The target is a KfrA N-terminal DNA-binding domain-containing protein from Acidobacteriota.

Target sequence: MKHLSIGDATYRVIADHRNGQWLARAERVDTGDRFGIECAGGSEAASVDALSRWLEWQHEHTVALEALQQAEHAYHRTIAGSAFANSSEEPSAIELQKESLEQVEAARVRLDEIRARKPA

Starting binder sequence: SVSRAIRRRLRRALRNFKKRGASGEAISIYDILGEEGFIQSEAEALLDIMEDLAYEKRGQDPNRMSEQELMELGLEHLEEVLDRLEEWAEENQ

Every structure described here, and every gain, loss or tie in binding, is a computational estimate rather than a measurement.

## Round 1: E67Q

As a result of E67Q, predicted affinity held about steady. Glu67, in the binder's fourth helix, had only grazed the target's His61, Leu65 and Arg115. Glutamine still brushed the first two, and the binder's Tyr30 picked up a hydrogen bond to the target's Lys118. The glutamate had formed no salt bridge, so removing its charge probably cost little. The starting design remained the current lead.

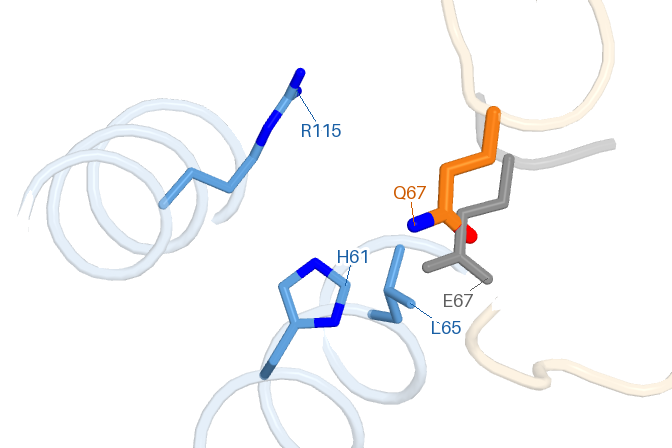
E67Q beside the target's His61, Leu65 and Arg115, with the old side chain in gray, the new one in orange and target residues in blue. The close-ups each come from a single predicted structure, whose polar contacts are dashed; the text counts only contacts that most of the models share.

## Round 2: G37S and E44K

All told, the variant with G37S and E44K was predicted to bind more weakly, and it could not be placed reliably on the target. The binder's loop residue Gly37 had lightly touched the target's Arg34 and Glu38, while Glu44, in the third helix, lay near Trp54 and the target's tail, Lys118 to Ala120. A lysine facing Lys118 might be repelled, and serine might restrict the loop, but neither effect was isolated.

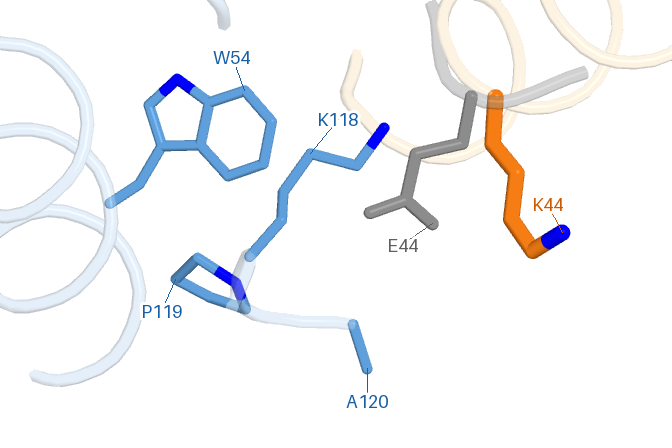
E44K with the target's Trp54, Lys118, Pro119 and Ala120.

## Round 3: Q40P, A43M and E44Q

With Q40P, A43M and E44Q, all in the third helix, the binder's modelled hold loosened sharply, leaving no trustworthy pose. Gln40 had packed against the target's Ile37, Cys39 and Trp54 and hydrogen-bonded to the backbones of Glu38, Pro119 and Ala120. The binder's Ala43 and Glu44 had made only faint contacts. Losing Gln40 looked the likeliest cause, though three simultaneous mutations could not establish that.

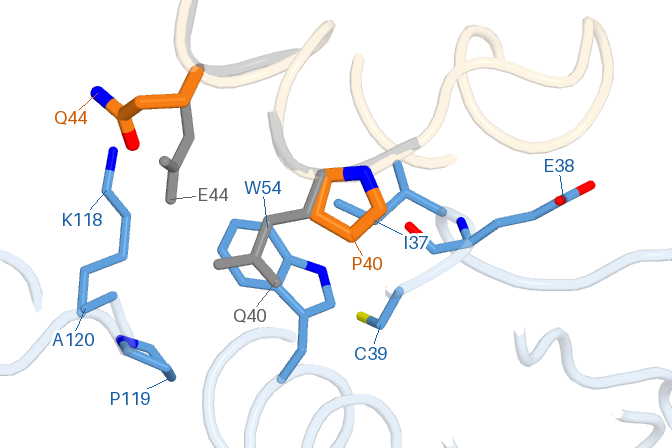
Q40P and E44Q laid onto the earlier pose, with the target's Ile37, Glu38, Cys39, Trp54 and Lys118 to Ala120.

## Round 4: G34A, G37R and A43F

This round modelled G34A, G37R and A43F, which together appeared to impair binding severely. All three original residues were small and sat just within reach of the target's loop from Arg34 to Glu38. Larger side chains may have crowded that loop, but with no dependable pose for the variant, this remained an inference.

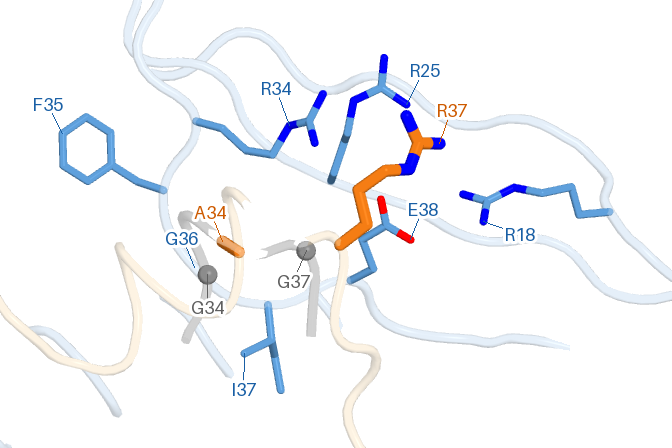
G37R and G34A with the target's Arg18, Arg25 and the stretch from Arg34 to Glu38.

## Round 5: N63S, E67D and E72D

As a result of N63S, E67D and E72D, predicted affinity increased. The binder's Asp67 formed a salt bridge with the target's Arg115, which the longer glutamate had only skimmed. Binder loop position 63 traded a faint contact with Arg115 for one with Asp112, and position 72 had no steady contact before or after. The binder's Tyr30 also gained packing on His61 and a hydrogen bond to Lys118.

A better-placed negative charge is an appealing explanation, although the credit belongs to the trio. This variant became the current lead.

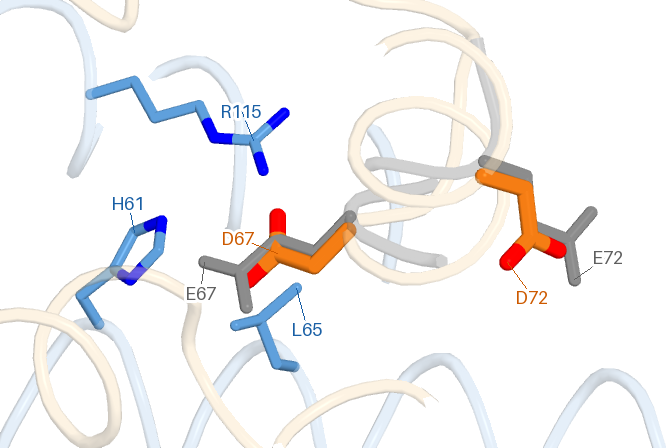
E67D and E72D, with the target's His61, Leu65 and Arg115.

## Round 6: Q40P

The variant carrying Q40P alone was predicted to bind far more weakly, and no convincing pose emerged. In the current lead, Gln40 packed on the target's Trp54, bonded to the backbone of Ala120 and made a backbone-to-backbone hydrogen bond with Glu38. Proline has neither a backbone NH nor a side-chain amide, so it probably disrupted both kinds of bond. This mutation could by itself have accounted for the result in round 3.

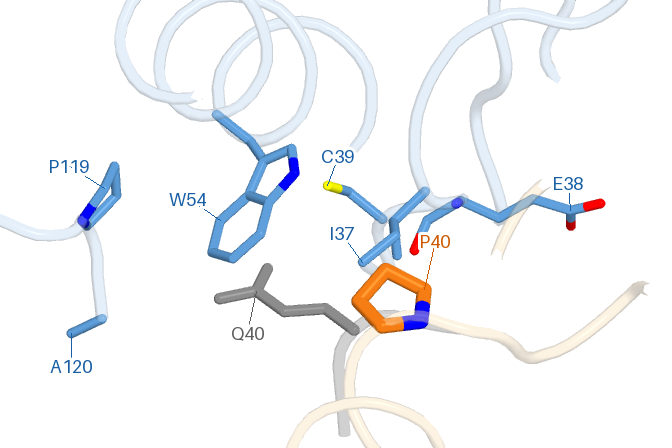
Q40P laid onto the earlier pose, with the target's Ile37, Glu38, Cys39, Trp54, Pro119 and Ala120.

## Round 7: D31S, G34A and R64Q

With D31S, G34A and R64Q, the computed hold on the target loosened. In the binder's second helix, Ser31 kept the aspartate's hydrogen bond to the target's Gln58, and Ala34 now packed on Ile37. Loop position 64 had no steady contact either way. However, the binder's Tyr30 lost its packing on Ile37, Gln58 and His61. The added methyl group at 34 may have nudged the helix, but it was not tested alone.

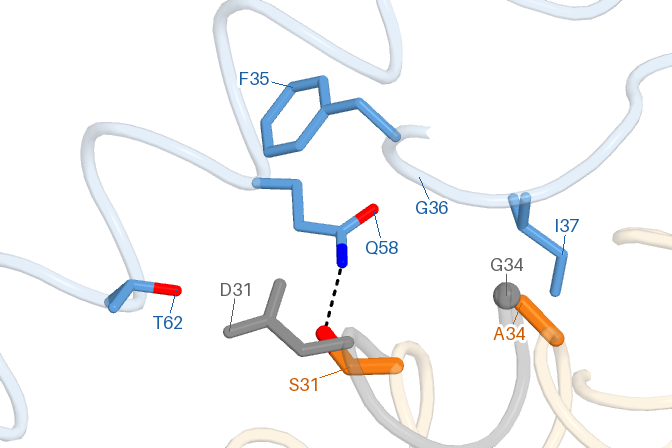
D31S and G34A with the target's Phe35, Gly36, Ile37, Gln58 and Thr62.

## Round 8: D31H

The next model carried D31H, which appeared to leave binding essentially unaffected. Histidine gave up the hydrogen bond to the target's Gln58 and packed against Phe35 instead. The exchange of a polar contact for an aromatic one seems to have been roughly even, and the current lead stayed in place.

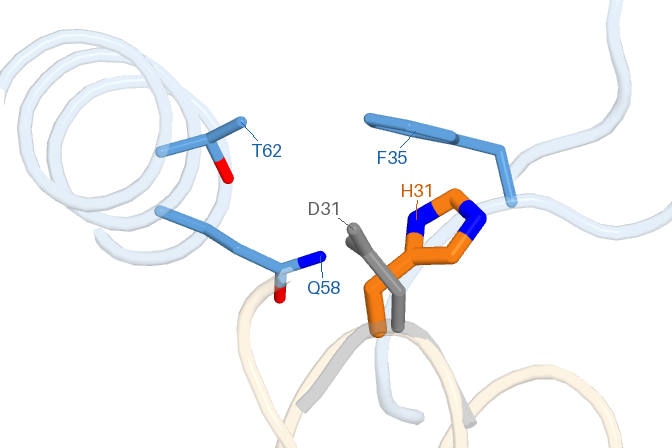
D31H with the target's Phe35, Gln58 and Thr62.

## Round 9: Y30L, G34R and E44R

As a result of Y30L, G34R and E44R, predicted affinity fell steeply, and the binder had no reliable placement. Tyr30, in the second helix, had packed against the target's Ile37, Trp54, Trp57, Gln58 and His61 and bonded to Lys118. Leucine would cover less of that aromatic surface. The arginines, meanwhile, put bulk beside the target's loop and reversed the charge of the binder's Glu44, which in the current lead formed a salt bridge with Lys118. Any of the three could have contributed.

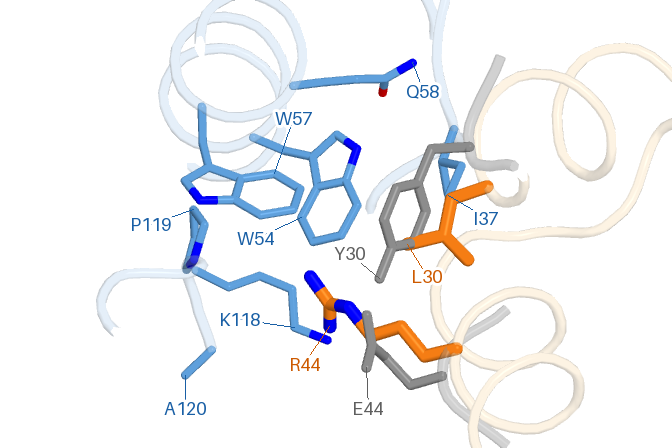
Y30L and E44R laid onto the earlier pose, with the target's Ile37, Trp54, Trp57, Gln58 and Lys118 to Ala120.

## Round 10: S28N, D31T and S63W

Taken together, S28N, D31T and S63W gave a variant expected to bind more weakly. In the binder's loops, Asn28 gained a hydrogen bond to the target's Thr62 and Trp63 packed on Arg115, where both serines had only brushed the surface. Thr31 kept the bond to Gln58. The binder's Tyr30 did lose its packing on His61, but the contacts do not clearly explain the decline.

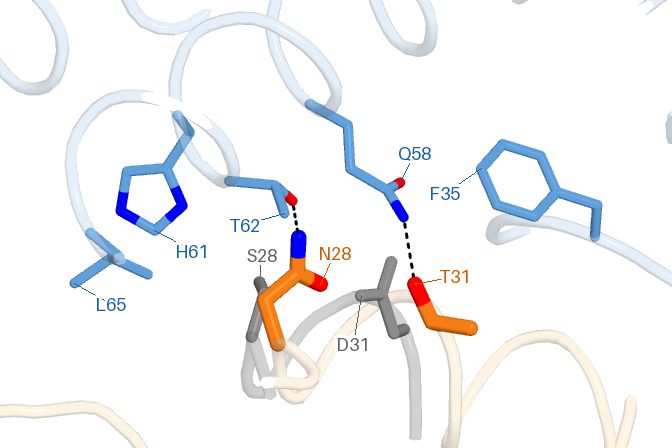
S28N and D31T with the target's Phe35, Gln58, His61, Thr62 and Leu65.

## Round 11: D31Q

With D31Q, the binder's predicted hold tightened greatly. Glutamine kept the hydrogen bond to the target's Gln58, packed on Phe35 and bonded to the backbones of Arg34 and Gly36. It is longer than aspartate, and its amide can donate hydrogen bonds as well as accept them, which probably let it span the target's helix and loop. Aspartate, serine and threonine had engaged only the helix, and histidine only the loop.

Elsewhere, the binder's Gly34 gained a backbone bond to the target's Arg34, and Ala26 packed on Leu65. Tyr30 shifted toward Lys118, giving up packing on Ile37, Gln58 and His61. This variant became the current lead.

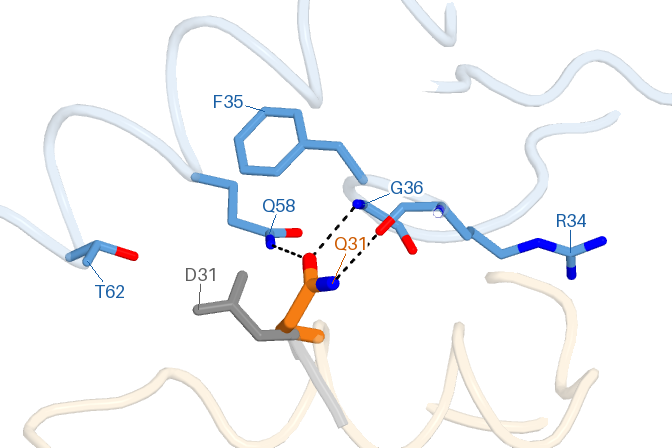
D31Q with the target's Arg34, Phe35, Gly36, Gln58 and Thr62.

## Round 12: I27L

Modelled next was I27L, and it appeared to impair binding. At this binder loop position, both side chains made only glancing contact with the target's Leu65. The binder's Ser28 lost a hydrogen bond to His61, while its Phe38 gained a backbone bond to Glu38. Moving the side chain's branch point may have reshaped the loop, though the contacts offer no firm explanation.

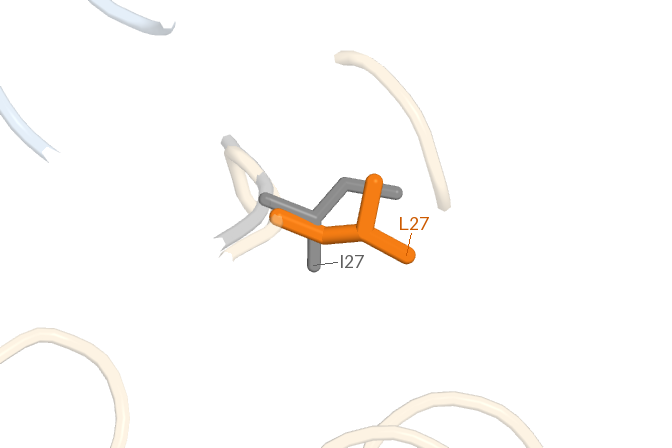
I27L, with no target residue close enough to be drawn.

## Round 13: Y30F and D67I

As a result of Y30F and D67I, computed affinity dropped sharply. The binder's Phe30 still packed on the target's Trp54 and Trp57 and reached Gln58, but lost the tyrosine's hydrogen bond and packing with Lys118. Ile67 replaced the Arg115 salt bridge with packing on Trp57, His61 and Arg115. The binder's Ser28 also lost its bond to His61. The added packing, along with a new backbone bond from binder Met65 to Arg115, apparently could not offset these polar losses.

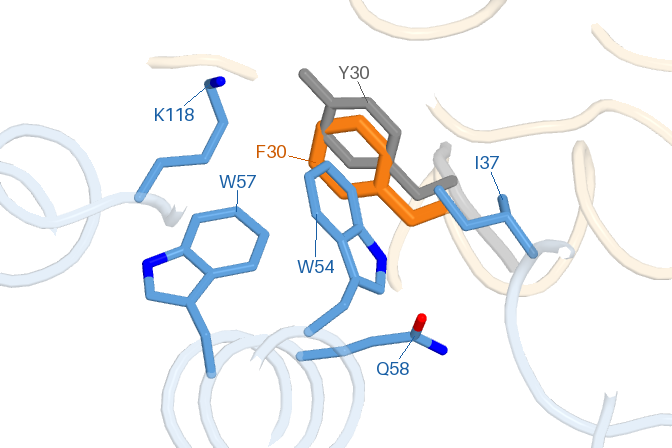
Y30F with the target's Ile37, Trp54, Trp57, Gln58 and Lys118.

## Round 14: Q31M and D67N

All told, the variant with Q31M and D67N was predicted to bind far more weakly. Met31 still packed on the target's Phe35 but lacked glutamine's bonds to Arg34, Gly36 and Gln58. Asn67 could not form the salt bridge and merely grazed Leu65 and Arg115. The binder's Ser28 and Gly34 lost hydrogen bonds too. Both replacements roughly preserved size, which suggests that polar chemistry mattered at one or both positions.

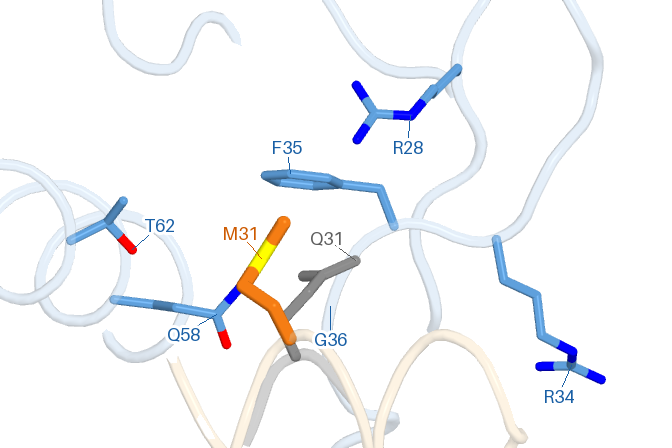
Q31M with the target's Arg28, Arg34, Phe35, Gly36, Gln58 and Thr62.

## Round 15: L14F and L47M

With L14F and L47M, the modelled hold tightened. Neither position, in the binder's first and third helices respectively, made steady contact with the target before or after. Any effect was presumably indirect, perhaps through the binder's internal packing.

The binder's Tyr30 regained packing on the target's His61, Gln40 packed on Ile37, and Ser63 made a backbone bond to Arg115. Ala26 left Leu65, and Tyr30 lost its contacts with Lys118, suggesting that those were dispensable. This variant became the current lead.

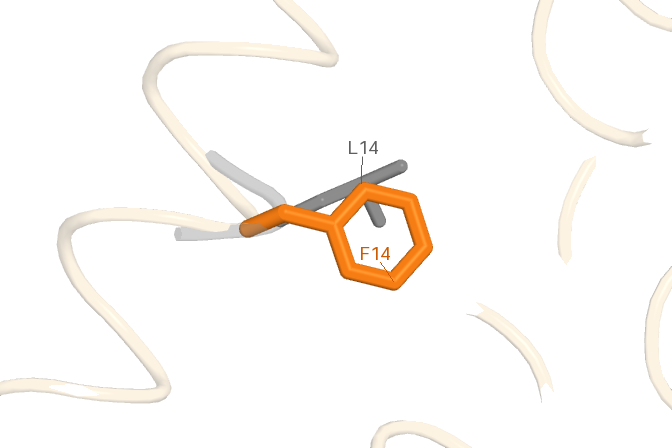
L14F, with no target residue near enough to be drawn.

## Round 16: A26D

Here the model carried A26D, which appeared to impair binding severely. The binder's loop residue Ala26 had packed on the target's Glu66 and Gln69, and aspartate kept only the latter contact. Repulsion from Glu66 is a plausible cause. The binder's Gly24 also lost its backbone bond to Gln69, and Arg64 its packing on Asp112. A close approach between the like charges of binder Glu69 and target Glu72 disappeared, but evidently did not compensate.

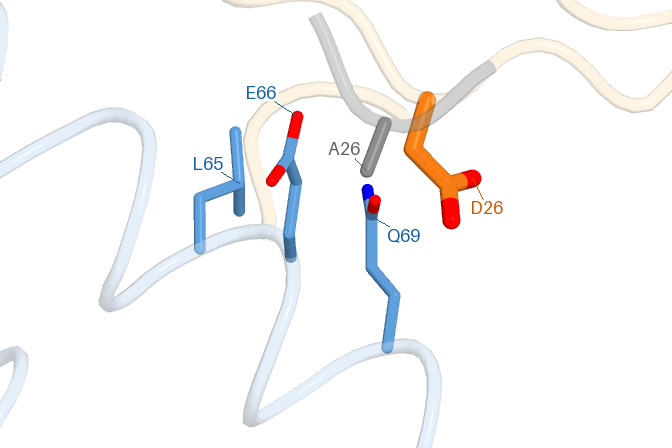
A26D with the target's Leu65, Glu66 and Gln69.

## What the target wants

The best design came from round 15 and carried L14F, D31Q, L47M, N63S, E67D and E72D. It was predicted to bind far better than the starting design, with a confidently modelled interface.

Final sequence: SVSRAIRRRLRRAFRNFKKRGASGEAISIYQILGEEGFIQSEAEALMDIMEDLAYEKRGQDPSRMSDQELMDLGLEHLEEVLDRLEEWAEENQ

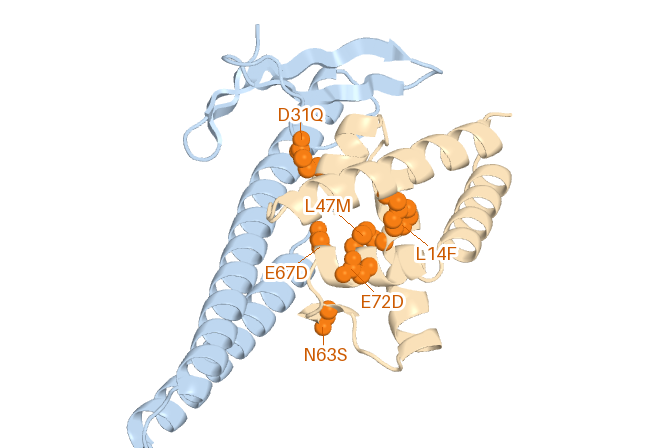
The final complex, with the target in pale blue, the binder in pale orange and the side chains that differ from the start as orange spheres.

The predictions favor glutamine at two binder positions, each supported by a single mutation. Gln31 linked the target's Gln58 to its loop from Arg34 to Gly36, while Gln40 packed on Ile37 and Trp54 and bonded to the backbones of Glu38 and Ala120. They also favor a small, uncharged residue at binder position 26, beside the target's Glu66, and isoleucine over leucine at 27.

With less certainty, because these positions changed mostly or only in combination, the models favor Tyr30 against the target's Trp54, Trp57 and His61, Asp67 opposite Arg115, and Glu44 opposite Lys118. The binder's loop from Ser63 to Met65 added backbone bonds to the target's Arg108 and Arg115, and the pair of Phe14 and Met47 seemed to help from outside the interface.

The predictions argue most clearly against proline at binder position 40 and aspartate at 26. They also caution against enlarging Gly34, Gly37 or Ala43, placing a positive charge at 44, and trading the polar contacts of Gln31 or Asp67 for hydrophobic packing.